Shaping a nanobody against PknD

How can a small binder hold a protein surface where aromatic and aliphatic side chains lie among charged and polar ones? Burying nonpolar surface is favorable, but polar groups stripped of water need new partners. That is the problem posed by this site on PknD, a serine/threonine-protein kinase from Mycobacterium. All structures and outcomes here are computed, with each predicted complex judged at its interface, and none is measured.

The target sequence, possibly a single domain of the protein: MLPFTGLNGPTPVAVGPGGAVYVGDYYNNRVVQLASGSFAETELPFTGLKAPAGVAVDSSGAVYVCDAYNNRVLKLSAGASTQIVLPFTELVFPTAVAVDKTGAVYVSDSPKNQILKLPAGAGSPTVLPLSGLNHPEGVAVDAAGNVYVTDSNNNRVLKLPAH

The starting nanobody: QVQLVESGGGLVQAGGSLRLSCTASGRTDGLDLMAWFRQAPGKEREFLATVYFIDDGTYYMDSVKGRFTISRDKGKNTVYLQMDSLKPEDTAVYYCTAYKGPYNSKQYWGQGTQVTVSS

Modelled complex:
Amino acid sequence: MLPFTGLNGPTPVAVGPGGAVYVGDYYNNRVVQLASGSFAETELPFTGLKAPAGVAVDSSGAVYVCDAYNNRVLKLSAGASTQIVLPFTELVFPTAVAVDKTGAVYVSDSPKNQILKLPAGAGSPTVLPLSGLNHPEGVAVDAAGNVYVTDSNNNRVLKLPAH
Amino acid sequence: QVQLVESGGGLVQAGGSLRLSCTASGRTDGLDLMAWFRQAPGKEREFLATVYFIDDGTYYMDSVKGRFTISRDKGKNTVYLQMDSLKPEDTAVYYCTAYKGPYNSKQYWGQGTQVTVSS
Repeated sequence: MLPFTGLNGPTPVAVGPGGAVYVGDYYNNRVVQLASGSFAETELPFTGLKAPAGVAVDSSGAVYVCDAYNNRVLKLSAGASTQIVLPFTELVFPTAVAVDKTGAVYVSDSPKNQILKLPAGAGSPTVLPLSGLNHPEGVAVDAAGNVYVTDSNNNRVLKLPAH
Repeated sequence: QVQLVESGGGLVQAGGSLRLSCTASGRTDGLDLMAWFRQAPGKEREFLATVYFIDDGTYYMDSVKGRFTISRDKGKNTVYLQMDSLKPEDTAVYYCTAYKGPYNSKQYWGQGTQVTVSS
């Protein structure tokens, strides 16, 4: 058992460079990191979180959070003290996030039945061409850029080949 | 398990109004939001509006903003969609949905209620 303390409804989990574990502590409105080896626990300096429902970590150690009740996705660069609000628009309740090797960010807006992609440095996202989604939960991206989506109410997993 | 029952659909003249209601029953604790979708013949379900249970905040798609109003009666576990200035392109089956996420994430759907707007 990993030595996290004071968790309440922890839901999203990700592993970063060097094996650090990141957890969205959903009902405590925080993201906590546990260092590999030492097991040092750190609360990340996100501000104003409400229901962190998704978490991802890229190869640079940047952390991405679905701040679900605030209709936004946040980024915190490794070692940074100030978060960035990524320019996702029209989010209803973002629940999962993934990041690819190019820095593109993929978000599941689950109750809206959409998956959005924000390329690195882009000013706005696009809706991925996945039709008939119902309650998409998870999103993942592989090294080739293929996107995988759990379309939970349809009991299927979709693959969208790299663009 | 959550059960959703929509009502209030019907036939209305263009420019008219309807009020839809959706009552949630069963294990309704922990719902994060309720929302309205619609589906016109031959089209995908389209999100319209939501109310968030944490603070009763609302969000609307631009296509209905200013014409439709979502509201909640907490005491009755009921959400309403007031639809004003109706147009023939608003003709659709209107669905209520309720969402719990992501802790034991679930999304529930009503059976739908038909709204027909005649020109």

Numbering runs sequentially along each chain and follows no antibody scheme. Each candidate edits the nanobody and is compared with the parent sequence, the best design so far.

The first candidate is Tyr99Leu, in the binder's CDR3 loop, where the tyrosine lies against the target's Phe93, Ser110, Pro111 and His135. The result is a large predicted loss. Leucine keeps Phe93 and His135 but loses Ser110 and Pro111, suggesting that a short, branched side chain cannot span this patch as a ring does.

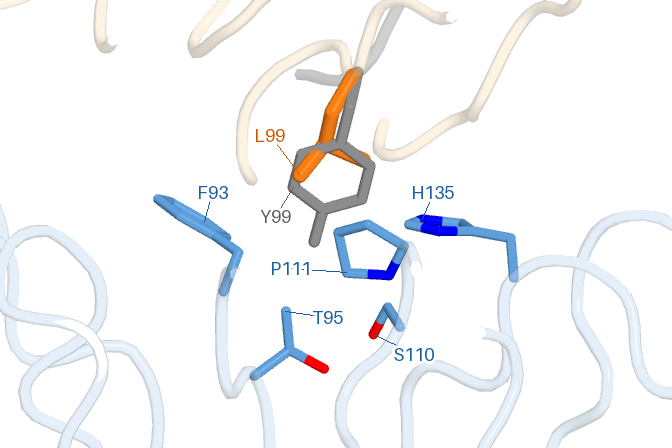
Tyr99Leu near the target's Phe93, Ser110, Pro111 and His135, with the old side chain gray, the new one orange and target residues blue. These views use one predicted model apiece and draw its polar contacts as dashes; the discussion ignores those that don't recur across predictions.

Ser105Pro changes a CDR3 serine that hydrogen-bonds to the target's His135 and Glu137. It is predicted to weaken binding. Proline rests against Glu137 but makes neither bond, so these polar partners probably miss the hydroxyl.

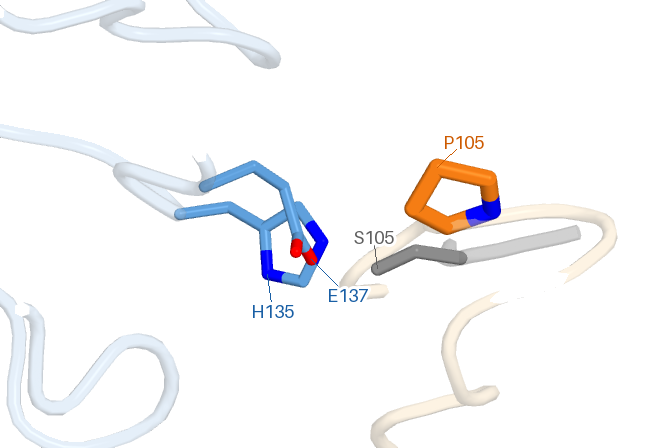
Ser105Pro beside the target's His135 and Glu137.

Tyr52Ser and Lys106Tyr come together. In CDR2, Tyr52 packs against the target's Tyr69 and Val92 and hydrogen-bonds to Asn71 and the Val92 backbone, while Lys106 in CDR3 only grazes the target's His135. This candidate is a much poorer predicted binder, with no reliable placement on the target. Losing the well-connected tyrosine is a plausible cause, though the edits cannot be separated.

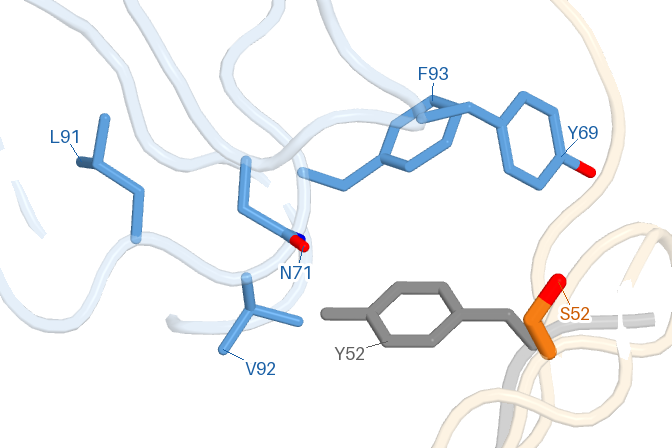
Tyr52Ser, overlaid on the parent's pose, near the target's Tyr69, Asn71 and Val92.

Thr50Tyr enlarges a CDR2 residue that touches the target's Val92. Predicted binding weakens sharply, and no convincing complex emerges. The space that holds threonine may be too tight for a ring.

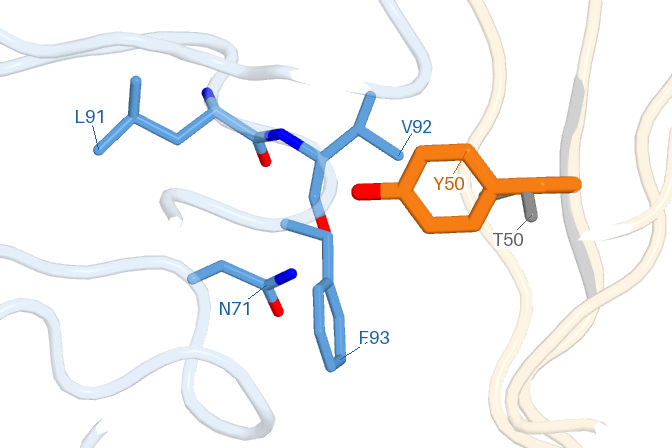
Thr50Tyr, overlaid on the parent's pose, near the target's Asn71, Val92 and Phe93.

The next candidate combines Tyr99Arg with Gly101Ala, replacing the ring beside the target's Phe93 and Pro111 and a CDR3 glycine that brushes the target's Tyr26 and Phe93. The predicted loss is large, and the binder's position is uncertain. A flexible, charged arginine may suit the ring's patch badly, but the alanine could also contribute.

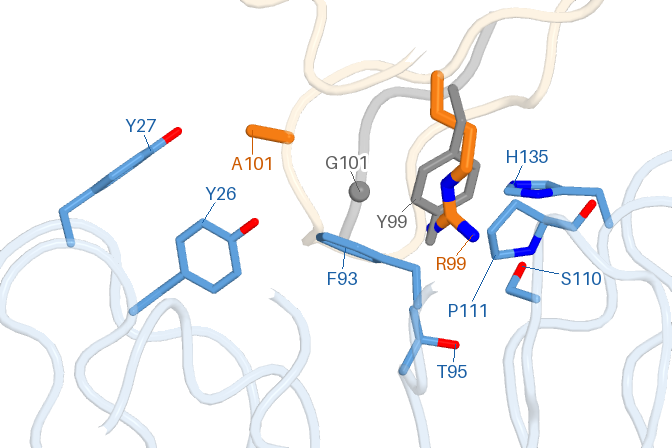
Tyr99Arg and Gly101Ala, overlaid on the parent's pose, near the target's Tyr26, Phe93, Pro111 and His135.

Tyr59Phe removes the hydroxyl from a CDR2 ring lying against the target's Glu90 and Val92. This is a better predicted binder and becomes the parent sequence. Phenylalanine keeps the same contacts, and the binder's Gln107 gains a hydrogen bond to the target's Asn113. The hydroxyl had no evident partner, so removing it may lower the cost of burial, although the local contacts do not explain the gain.

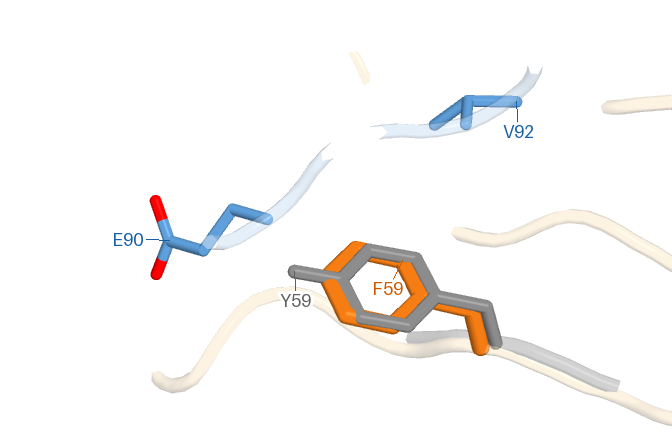
Tyr59Phe beside the target's Glu90 and Val92.

Gln107Ala shortens a CDR3 residue that packs against the target's Pro111 and His135 and hydrogen-bonds to Asn113, the Pro111 backbone and, through its own backbone, Asn153. The edit is predicted to weaken binding greatly. Alanine retains the His135 contact and the bond to Asn153 but loses the rest, which suggests that glutamine's reach and amide both matter.

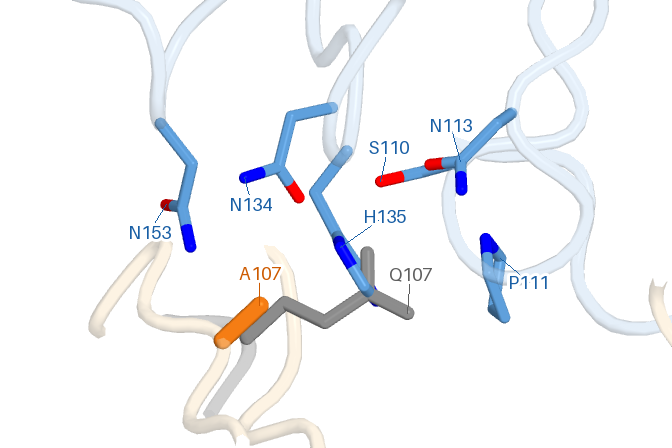
Gln107Ala among the target's Pro111, Asn113, His135 and Asn153.

Tyr52Pro replaces the ring that bridges the target's Tyr69, Asn71 and Val92. A large predicted loss follows, with no trustworthy binding geometry. Proline offers neither the ring's surface nor its hydroxyl, and it may also distort CDR2.

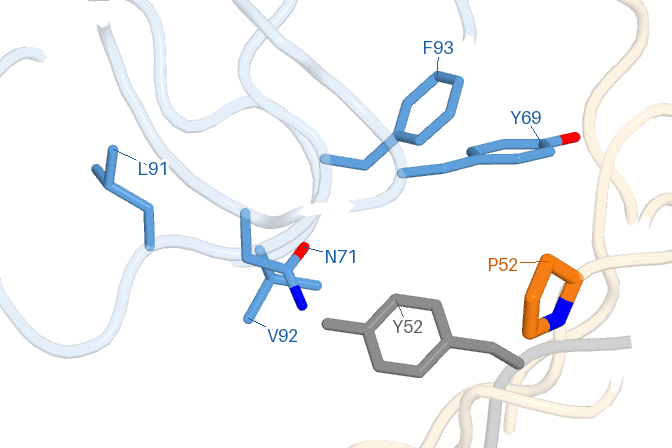
Tyr52Pro near the target's Tyr69, Asn71 and Val92.

Tyr99Leu returns, now alongside Phe59, again replacing the ring against the target's Phe93, Ser110, Pro111 and His135. It is once more a far poorer predicted binder. Contact with Ser110 and Pro111 disappears as before, and a new salt bridge from the binder's Asp55 to the target's Lys50 apparently cannot compensate.

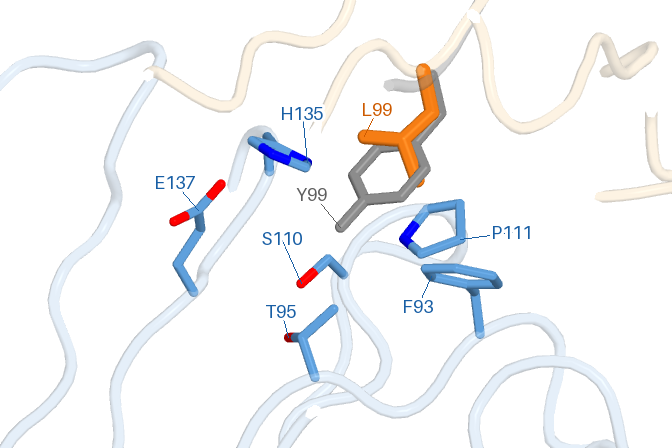
Tyr99Leu in the Phe59 background, near the target's Phe93, Ser110, Pro111 and His135.

Gly57Arg adds a side chain at a CDR2 position with no consistent target contact. It is predicted to strengthen binding and is carried forward. Arginine hydrogen-bonds to the target's Asn71 and the backbone of Tyr69. Those bonds may help, but so might the positive charge or simply replacing a flexible glycine.

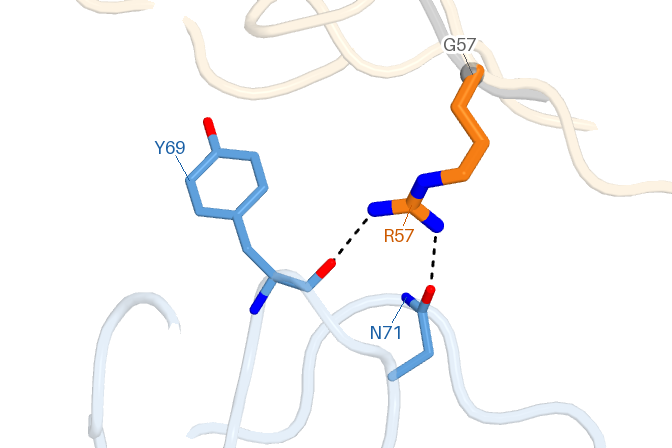
Gly57Arg beside the target's Tyr69 and Asn71.

Tyr99Pro and Tyr103Phe alter two CDR3 tyrosines, the first seated against the target's Phe93, Ser110, Pro111 and His135, the second now only skimming its Thr11. Together they bring a large predicted loss, and the complex cannot be modelled with confidence. Given the leucine results, losing the ring at 99 is the likelier cause, though neither edit is tested alone.

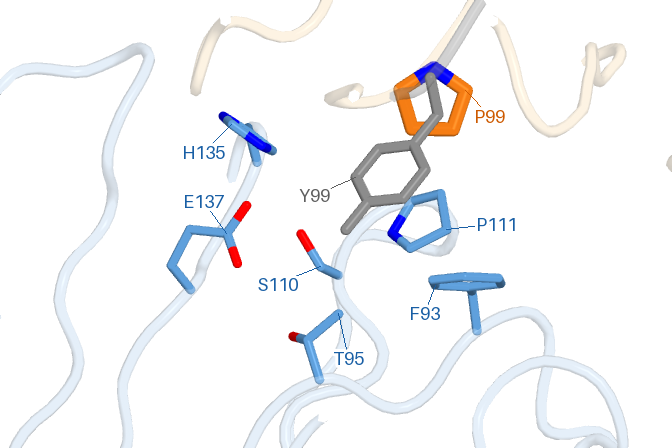
Tyr99Pro, overlaid on the parent's pose, near the target's Phe93, Ser110, Pro111 and His135.

Arg57Tyr is paired with Tyr103Asp. The arginine bonds to the target's Tyr69 backbone and Asn71, and the tyrosine lightly touches its Thr11. This is a much poorer predicted binder. The nanobody shifts on the target, Tyr57 scarcely reaches Asn71, and Asp103 finds no stable partner. Both edits make the binder more negative, which might matter, but their effects cannot be disentangled.

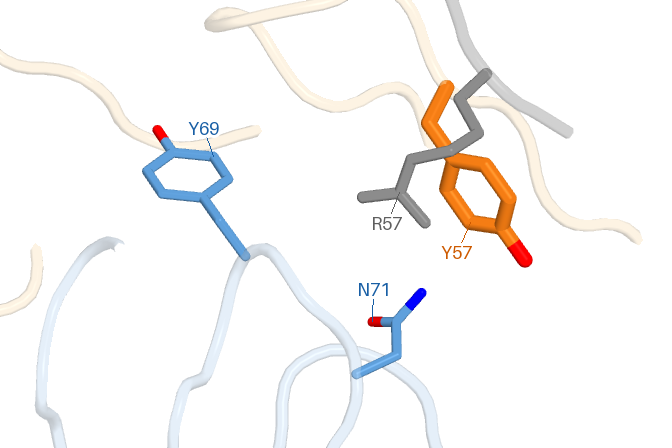
Arg57Tyr beside the target's Tyr69 and Asn71.

Ser105Leu revisits the serine bonded to the target's His135 and Glu137. The edit is predicted to weaken binding substantially. Leucine bonds to His135 through its backbone but merely presses against Glu137. As with proline, the likely problem is a nonpolar group beside a carboxylate that needs a donor.

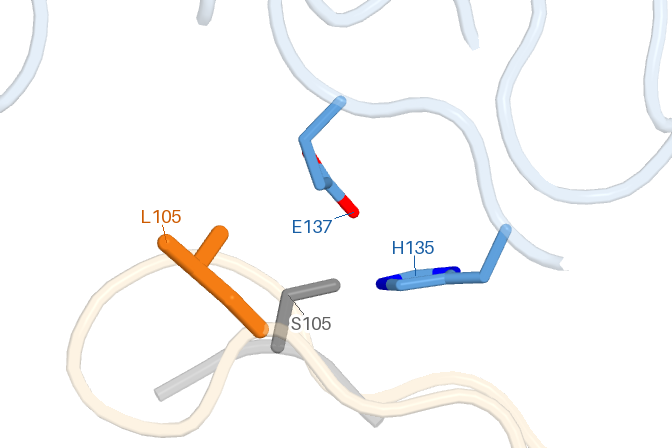
Ser105Leu beside the target's His135 and Glu137.

Tyr99Phe takes only the hydroxyl from the ring lying against the target's Phe93, Ser110, Pro111 and His135. Predicted binding is essentially unchanged, and the parent keeps tyrosine. Phenylalanine preserves all of that packing. Set beside the leucine results, this points to the aromatic ring as the important feature.

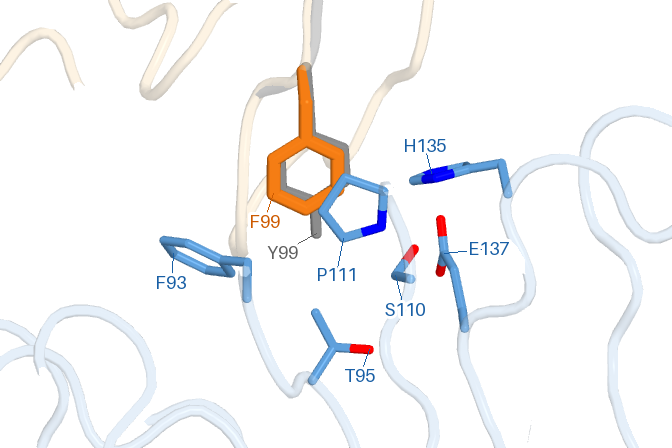
Tyr99Phe near the target's Phe93, Ser110, Pro111 and His135.

Asp32Asn and Gly101Phe arrive together. In CDR1, Asp32 hydrogen-bonds to the target's Tyr69 and packs against it and Phe93, while Gly101 now makes a backbone hydrogen bond to the target's Tyr26. The pair gives a predicted gain, and both edits enter the parent sequence. Asn32 keeps the aspartate's contacts. Phe101 gives up the backbone bond and settles against the target's Thr11, Tyr26, Ala53, Phe93 and Thr95. Filling that space is an appealing explanation, but removing the charge at 32 may also help.

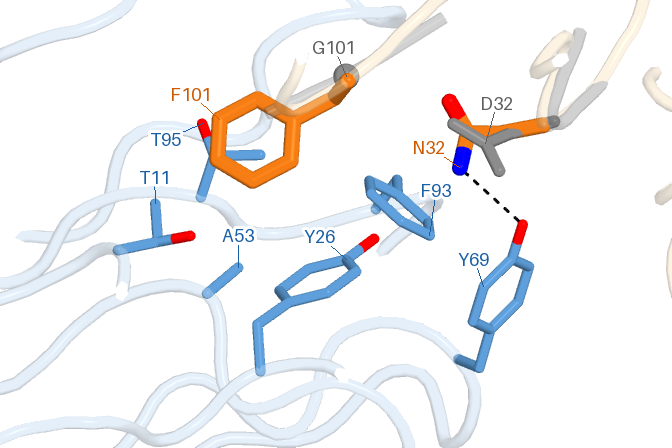
Gly101Phe and Asp32Asn near the target's Thr11, Tyr26, Ala53, Tyr69, Phe93 and Thr95.

Tyr52Leu puts an aliphatic side chain where tyrosine packs against the target's Tyr69 and Val92 and bonds to Asn71 and the Val92 backbone. The candidate is a poorer predicted binder. Leucine makes only glancing contact with Asn71 and Val92 and forms neither bond. Hydrophobicity alone seems insufficient here, consistent with a need for tyrosine's reach and hydroxyl.

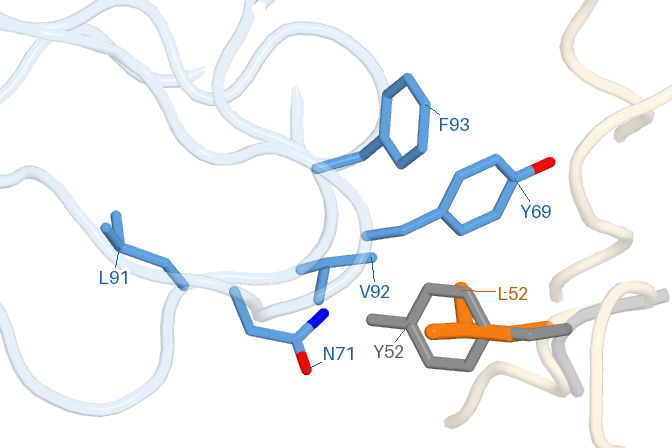
Tyr52Leu near the target's Tyr69, Asn71 and Val92.

Arg57Lys swaps the arginine bonded to the target's Tyr69 backbone and Asn71 for another positive residue. There is no appreciable predicted change, and arginine stays. Lysine makes no lasting target contact, while the binder's Tyr52 trades its bond to the target's Val92 backbone for one to the Phe93 backbone. Arginine's own bonds therefore look dispensable. Charge, or simply not being glycine, may account for the earlier gain.

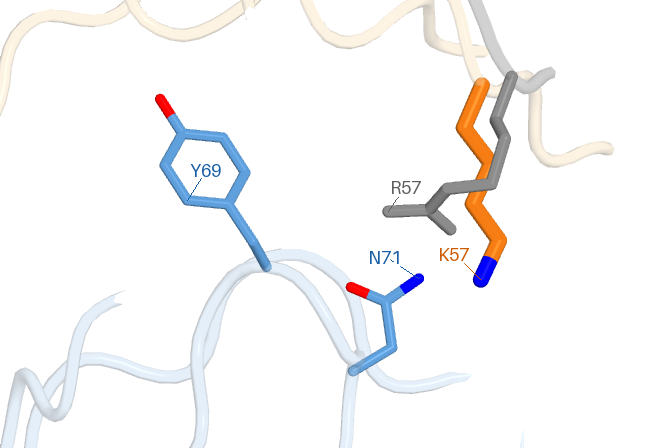
Arg57Lys beside the target's Tyr69 and Asn71.

The best design overall carries Asp32Asn, Gly57Arg, Tyr59Phe and Gly101Phe. It is a far better predicted binder than the starting nanobody, and its interface is modelled with confidence.

Its sequence is: QVQLVESGGGLVQAGGSLRLSCTASGRTDGLNLMAWFRQAPGKEREFLATVYFIDDRTFYMDSVKGRFTISRDKGKNTVYLQMDSLKPEDTAVYYCTAYKFPYNSKQYWGQGTQVTVSS

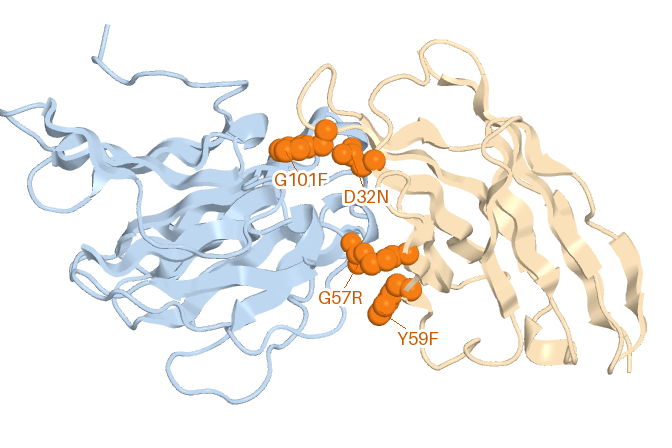
The final complex, with the target pale blue, the binder pale orange and the side chains that differ from the start as orange spheres.

The predictions favor a binder that covers the target's Val92, Phe93 and Pro111 region with aromatic rings and supplies hydrogen bonds to the polar groups around it. Binder position 99 needs a ring, either tyrosine or phenylalanine. Position 52 does best with tyrosine, which both packs and bonds, and position 59 with phenylalanine. Phenylalanine at 101, near the target's Tyr26 and Phe93, is favored together with asparagine at 32, though their separate contributions are unknown.

Among the polar positions, the predictions favor serine at 105 for the target's His135 and Glu137, glutamine at 107 for its Pro111 backbone and Asn113, and arginine or lysine at 57. They argue against nonaromatic replacements at 52 or 99, a bulky ring at 50, nonpolar side chains at 105, shortening 107, and pairing tyrosine at 57 with aspartate at 103.